Mutating a minibinder against a Limnothrix DUF4288 protein

A tyrosine on one of the target's strands offers a broad aromatic face to the binder, with hydrophobic side chains nearby and charged ones around them. The target is a DUF4288 domain-containing protein from Limnothrix, and the design is a 91-residue minibinder that meets it mainly through its third strand and second helix. All structures and binding outcomes here are computed predictions, not laboratory measurements.

Target sequence: MGRYIIFKTETADAEGWDDRQLMPGGSLTDILAEYYDASQRPLPQPGYRLRDYVRVESAIDPQFPAASTHSRLSNWQVTRVEVYEPREMGSAFEAIAVCFCQWVPIAAPIEPLPMIHAN

Starting binder: MSFAGKSLFELNKEERKRLGIINVRAEAEIEELPDGRAKLTLRQYFRYEGEEEIEQIVFVFKSLEIALDVAYAILKPLGLIENYNYRIIIR

Predicted starting complex, target first:
């Protein structure tokens, strides 16, 4: 069993709107990121920051021109987490964690990603 | 139903293909409750070993907005949205 983790803005008109990374397909503009976590790691807590993934032109591998080359801690910081459990036991998700984020800018350094072809 | 200890909602597209699971459609049914909460029922219709199957899971969220966000966020990574083989029903 695992947890589905969703990061969203506090409101649809949150500060930092222009810096937001939209969901692929663009249908829900207040969602910043989502993933399924089958590990037993702790859920994100208030203070947690999403990472931005960026392409630094001088580091782009011509064989993978669309791939991100760097990351940094983003300006989005979790302020609260709401945990929702399924109504029935034995369900696919142990819980859904909705992590509400606020735009709290920082001067985070850009860091190279480990290796594009690492396994 | 369980596939190697995982439910259908835990399997990614490659795992489903490897197990011989044939996606038919998905739906998200959202019912707004009198107290302002929203009940989300996620359903997947699929075939497995020649049988038609349904898998579902139910959550209750504080608002319709959260329920919609969750429905889209879960259905999209399963690859079900890109073929328009899903629907969201609000009641």
């Amino acid at each position: 069993m695992g947890r589905y983790i969703i990061f969203k803005t506090e409101t649809a008109d949150a500060e930092g709107w222009d810096d937001r990374q939209l969901m692929p397909g663009g249908s829900l503009t207040d969602i910043l990121a989502e993933y399924y976590d089958a590990s037993q790691r702790p859920l994100p807590q208030p203070g947690y920051r999403l990472r931005d993934y960026v392409r630094v032109e001088s580091a782009i591998d011509p064989q993978f021109p669309a791939a991100s080359t760097h990351s940094r801690l983003s300006n989005w910081q979790v302020t609260r987490v709401e945990v929702y459990e399924p109504r029935e036991m034995g369900s696919a998700f142990e819980a859904i964690a909705v992590c509400f984020c606020q735009w709290v800018p920082i001067a985070a350094p850009i860091e190279p990603l480990p290796m594009i072809h690492a396994n | 139903m369980s596939f190697a200890g995982k439910s259908l909602f835990e399997l990614n597209k490659e795992e489903r293909k490897r197990l011989g699971i044939i996606n038919v459609r998905a739906e998200a049914e959202i019912e707004e409750l009198p107290d302002g909460r929203a009940k989300l029922t996620l359903r997947q219709y699929f075939r497995y070993e020649g049988e038609e199957e349904i898998e579902q899971i139910v959550f209750v969220f504080k608002s319709l907005e959260i329920a919609l966000d969750v429905a889209y966020a879960i259905l999209k990574p399963l690859g079900l949205i890109e073929n328009y083989n899903y629907r969201i029903i609000i009641r």

Every mutation is in the binder, and each mutant is built on and compared with the best design so far.

1. Binder Phe59, on the third strand, rests against target Tyr84, Glu85, Pro86, Phe93 and Ile96. If the design acquires Phe59Ala, which way would binding move? Result: Downward, the prediction says. The binder cannot be placed reliably, probably because a methyl group leaves the ring's hydrophobic space empty.

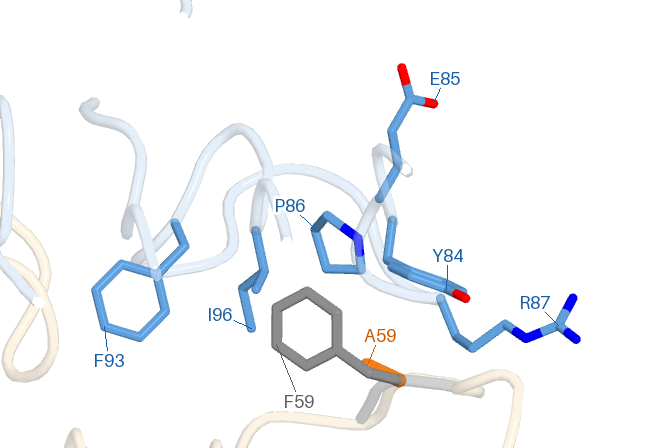
Phe59Ala is overlaid on the earlier pose, with the old side chain gray, the new one orange, and target residues including Tyr84, Pro86 and Ile96 blue. Dashes in these pictures mark polar contacts in a single prediction; the text goes by what most predictions agree on, which may be fewer bonds.

2. At the same hydrophobic patch, how does Phe59Trp look for binding? Result: Poor; predicted binding deteriorates. The pose is again uncertain. With smaller and larger side chains both losing, the patch seems to suit phenylalanine's shape.

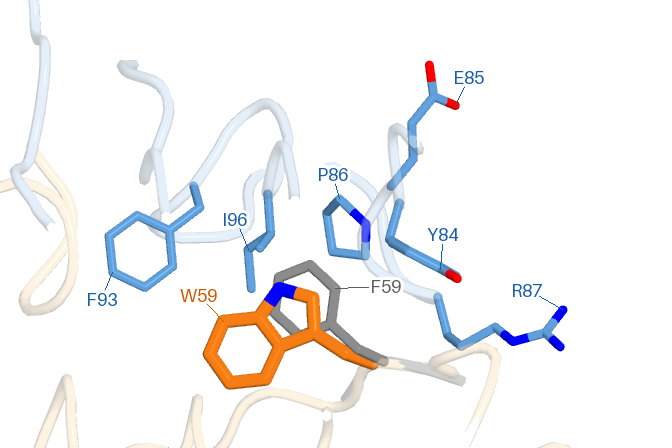
Phe59Trp is overlaid on the earlier pose beside target Tyr84, Pro86, Phe93 and Ile96.

3. Binder loop residue Ser7 touches target Ala92, while Ile66 on the second helix grazes target Glu82, Tyr84, Val98 and Phe100. Does Ser7Val+Ile66Lys strengthen or weaken the complex? Result: It greatly weakens the modelled complex, leaving no dependable pose. Burying a lysine may be costly, but neither mutation is tested alone.

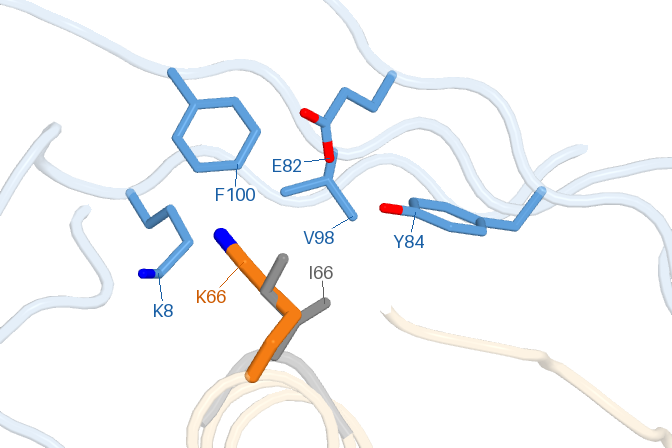
Ile66Lys is overlaid on the earlier pose near target Glu82, Tyr84, Val98 and Phe100.

4. Binder Val58, on the third strand, lies against target Arg87, and their backbones share a hydrogen bond. Where would Val58Ile take binding? Result: Probably nowhere; predicted binding stays about level. Isoleucine adds contact with target Glu88 and keeps the backbone bond, which plausibly matters more than the side chain.

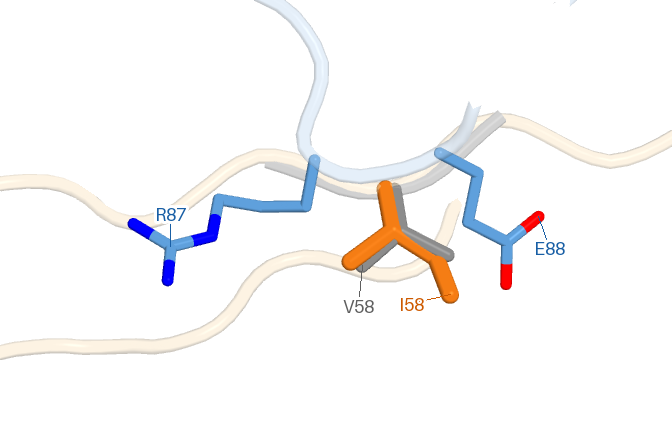
Val58Ile appears beside target Arg87 and Glu88.

5. Binder Phe61, on the third strand, leans on target Tyr84, which binder Ile66 also brushes. How does Phe61Val+Ile66Leu look? Result: Unfavorable, with weaker binding predicted. No reliable arrangement emerges, and this pair alone cannot show which mutation is responsible.

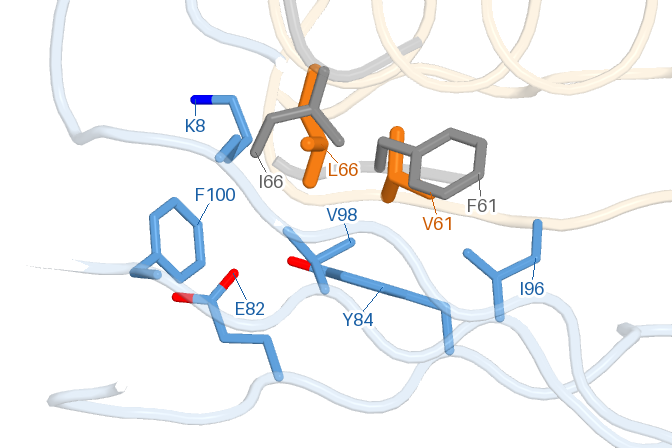
Phe61Val+Ile66Leu is shown with target Tyr84, Ile96, Val98 and Phe100.

6. Does Phe61Val alone, at that contact with target Tyr84, strengthen or weaken the complex? Result: It weakens the predicted complex, and the placement is uncertain. Valine probably cannot reach far enough to replace the aromatic packing.

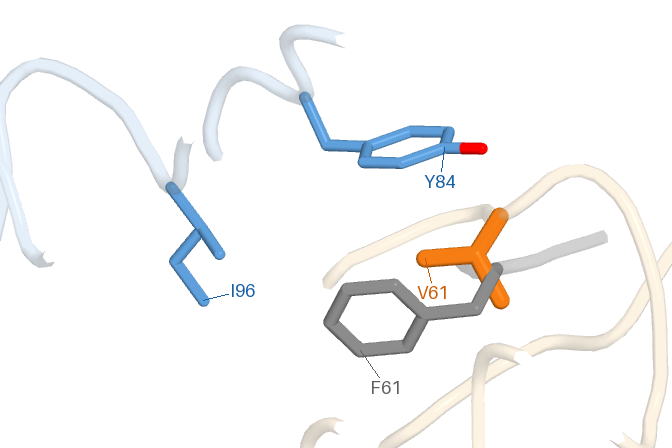
Phe61Val appears with target Tyr84 and Ile96.

7. Binder Ile57, on the third strand, meets target loop residues Pro86, Ser91, Ala92 and Phe93. Which way would binding move with Ile57Val? Result: Upward in the prediction, so the mutation is carried forward. Valine keeps only target Pro86 and Phe93, and binder Tyr72 loses target Ser27. These contacts do not explain the gain.

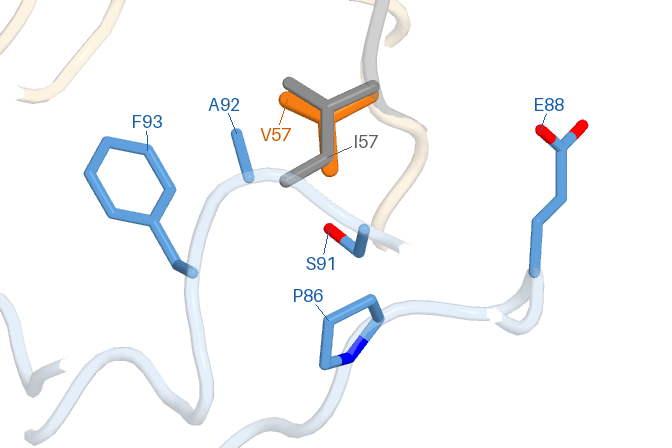
Ile57Val is shown with target Pro86, Ser91, Ala92 and Phe93.

8. Binder Asp69, on the second helix, forms a salt bridge with target Lys8, touches target Ile31 and sits near the like-charged target Asp30. How does Asp69Tyr look? Result: Very poor; predicted binding falls sharply. Tyrosine touches target Lys8 and hydrogen-bonds to target Asp30, apparently an inadequate exchange for the salt bridge.

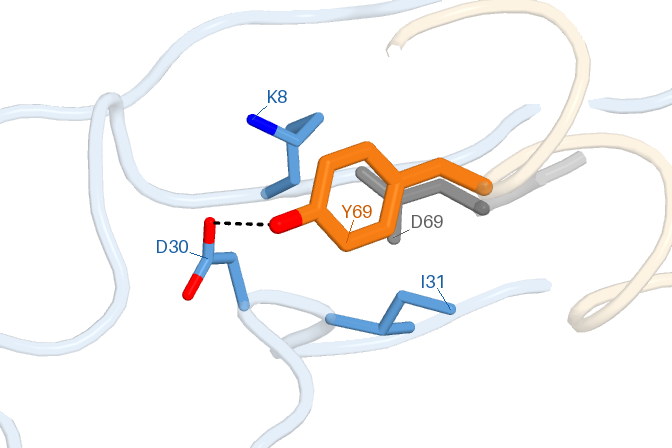
Asp69Tyr appears with target Lys8, Asp30 and Ile31.

9. Binder Ala73, on the second helix, touches target Ile6 and hydrogen-bonds through its backbone to target Tyr4. Does Ala73Arg strengthen or weaken the complex? Result: It weakens the computed complex. Arginine gains a hydrogen bond to target Gln21 and a salt bridge with target Glu34, but binder Ile66 and Asp69 lose packing against target Phe100 and Lys8, respectively. Its bulk may unsettle the helix.

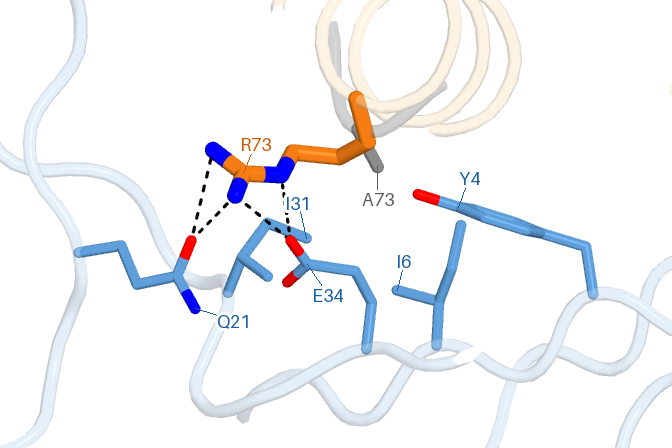
Ala73Arg is shown among target Tyr4, Ile6, Gln21, Ile31 and Glu34.

10. Binder Glu65, on the second helix, lies near the negative charge of target Asp30. Where would Glu65Asp move binding? Result: Probably nowhere; the prediction is about the same. Aspartate makes no lasting target contact, and any relief from repulsion seems to bring little net benefit.

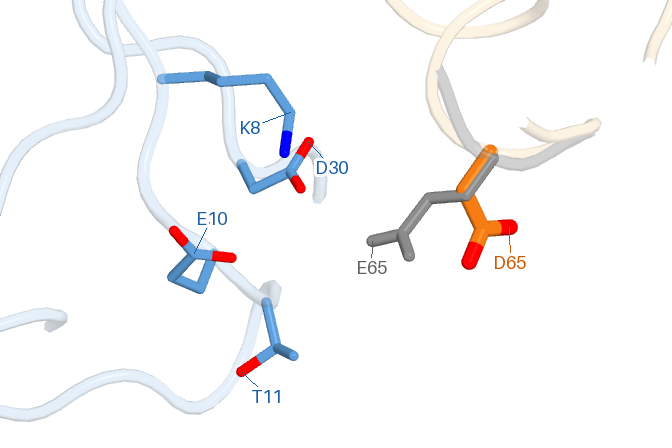
Glu65Asp appears with target Lys8, Glu10, Thr11 and Asp30.

11. Binder Asp69 still pairs with target Lys8. How does Asp69Trp look? Result: Very unfavorable, with far weaker binding predicted and no trustworthy pose. Both aromatic replacements remove the charge and add bulk, and either effect could account for the loss.

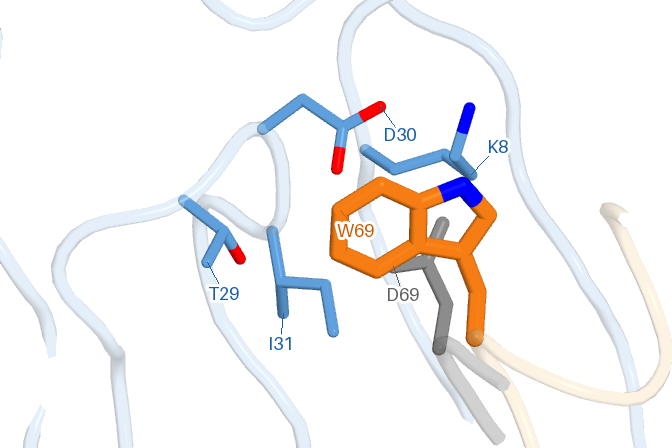
Asp69Trp is shown with target Lys8, Thr29, Asp30 and Ile31.

12. Binder Val70, on the second helix, nestles against target Ile6 and Ile96. Does Val70Ile strengthen or weaken the complex? Result: Neither appreciably, as modelled. Isoleucine keeps the same partners, suggesting room for an extra carbon but little reward for it.

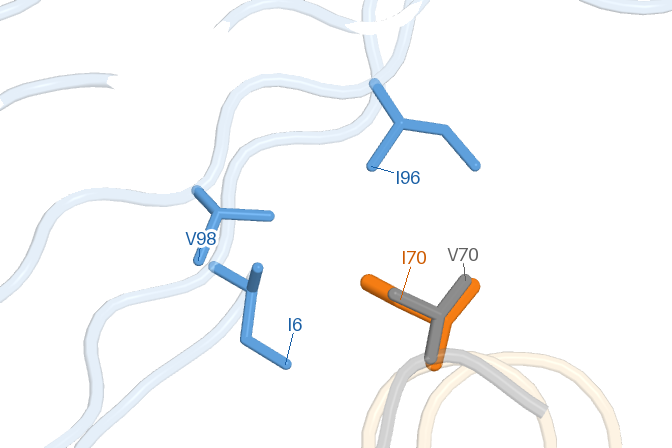
Val70Ile appears beside target Ile6, Ile96 and Val98.

13. The binder's own Tyr84 sits in a loop with no persistent target contact. Which way would Tyr84Glu move binding? Result: Upward, by prediction, and it joins Ile57Val in the best design so far. Glutamate makes no stable contact either, so the effect is presumably indirect. Binder Tyr72 gains target Gln21 and Ile31, and the backbone hydrogen bond to target Tyr4 passes from binder Ala73 to binder Phe9.

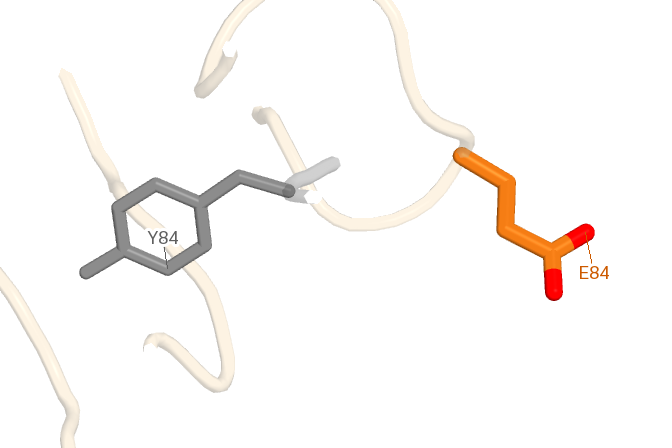
Binder Tyr84Glu is shown with the old binder overlaid on the new pose and no target residue near enough to draw.

14. Binder Phe59 and Phe61 both press on target Tyr84. How does Phe59Ile+Phe61Arg look? Result: Very poor; computed binding deteriorates greatly, and the placement is unresolved. Losing both rings while bringing charge to a hydrophobic patch is a likely cause, though the mutations' shares are unknown.

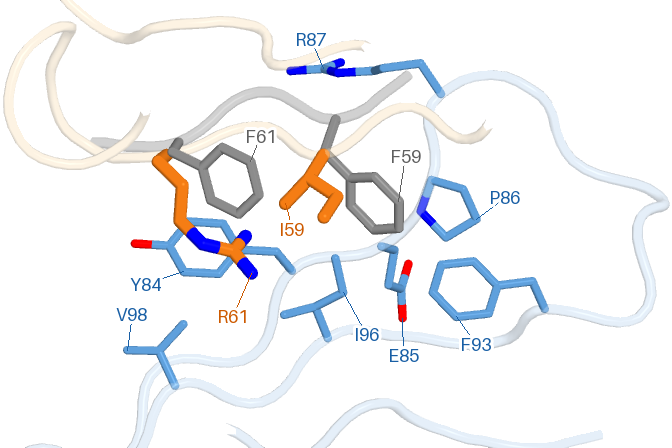
Phe59Ile+Phe61Arg is overlaid on the earlier pose near target Tyr84, Pro86, Phe93 and Ile96.

15. Binder loop residue Leu8 has no regular target partner, and binder Val57 now touches only target Phe93. Does Leu8Val+Val57Leu strengthen or weaken the complex? Result: It greatly strengthens the predicted complex, and both mutations are kept. Neither position changes partners. Elsewhere, binder Phe9 gains target Ala92, binder Phe61 gains target Ile96, binder Phe59 loses target Phe93, and the bond to target Tyr4 returns to binder Ala73. The interface may settle more snugly, but neither mutation can be credited alone.

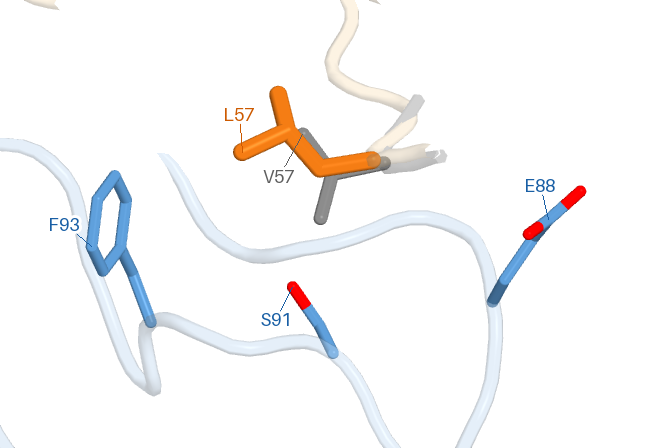
Val57Leu appears with target Glu88, Ser91 and Phe93.

16. Binder Phe59 now contacts target Tyr84, Glu85, Pro86, Ala95 and Ile96, while binder Glu65 forms a salt bridge with target Lys8. Where would Phe59Ile+Glu65His take binding? Result: Steeply downward in the prediction. Isoleucine retains only target Pro86 and Ile96, and histidine trades the salt bridge for a hydrogen bond to target Asp30. Either loss could contribute.

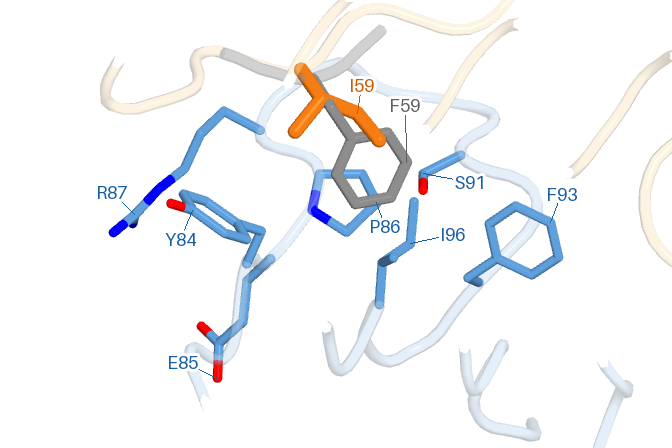
Phe59Ile is shown with target Tyr84, Glu85, Pro86, Phe93 and Ile96.

17. Binder Lys76, on the second helix, hydrogen-bonds to target Gln21. How does Lys76Tyr look? Result: Poor; expected binding declines. Tyrosine only skims target Gln21 and Leu22, probably too little to repay the lost hydrogen bond.

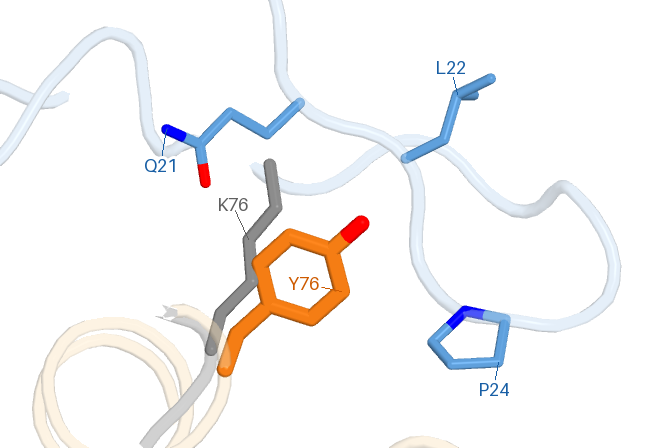
Lys76Tyr appears near target Gln21, Leu22 and Pro24.

The best design overall carries Leu8Val+Ile57Leu+Tyr84Glu and is predicted to bind far better than the start, with a confidently modelled interface.

Final binder: MSFAGKSVFELNKEERKRLGIINVRAEAEIEELPDGRAKLTLRQYFRYEGEEEIEQLVFVFKSLEIALDVAYAILKPLGLIENENYRIIIR

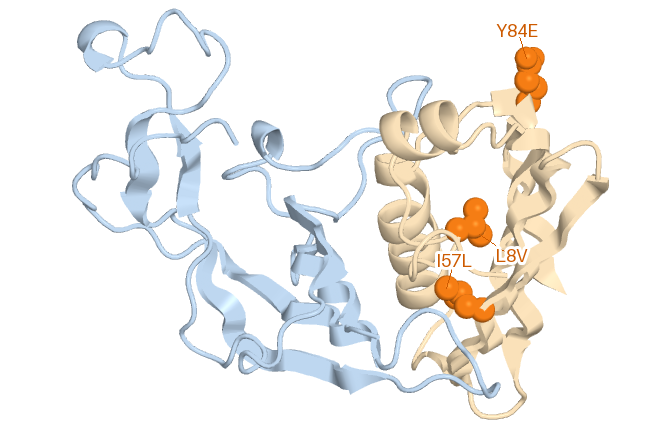
The final complex shows the target in pale blue and the binder in pale orange, with side chains that differ from the start as orange spheres.

On the binder's third strand, the predictions favor phenylalanines at 59 and 61 against target Tyr84 and Ile96, and an aliphatic residue at 57 against target Phe93, best as leucine together with binder Val8. Valine or isoleucine serves at 58, whose backbone pairs with target Arg87. Away from the interface, glutamate is preferred to tyrosine at binder position 84.

On the binder's second helix, they favor Asp69 paired with target Lys8, valine or isoleucine at 70 against target Ile6 and Ile96, a small residue at 73, and Lys76 reaching target Gln21. Either acidic residue is tolerated at binder position 65. The changes to avoid are replacing either strand phenylalanine, putting an aromatic ring at 69 or 76, and crowding 73 with arginine, even when the replacement offers new hydrogen bonds.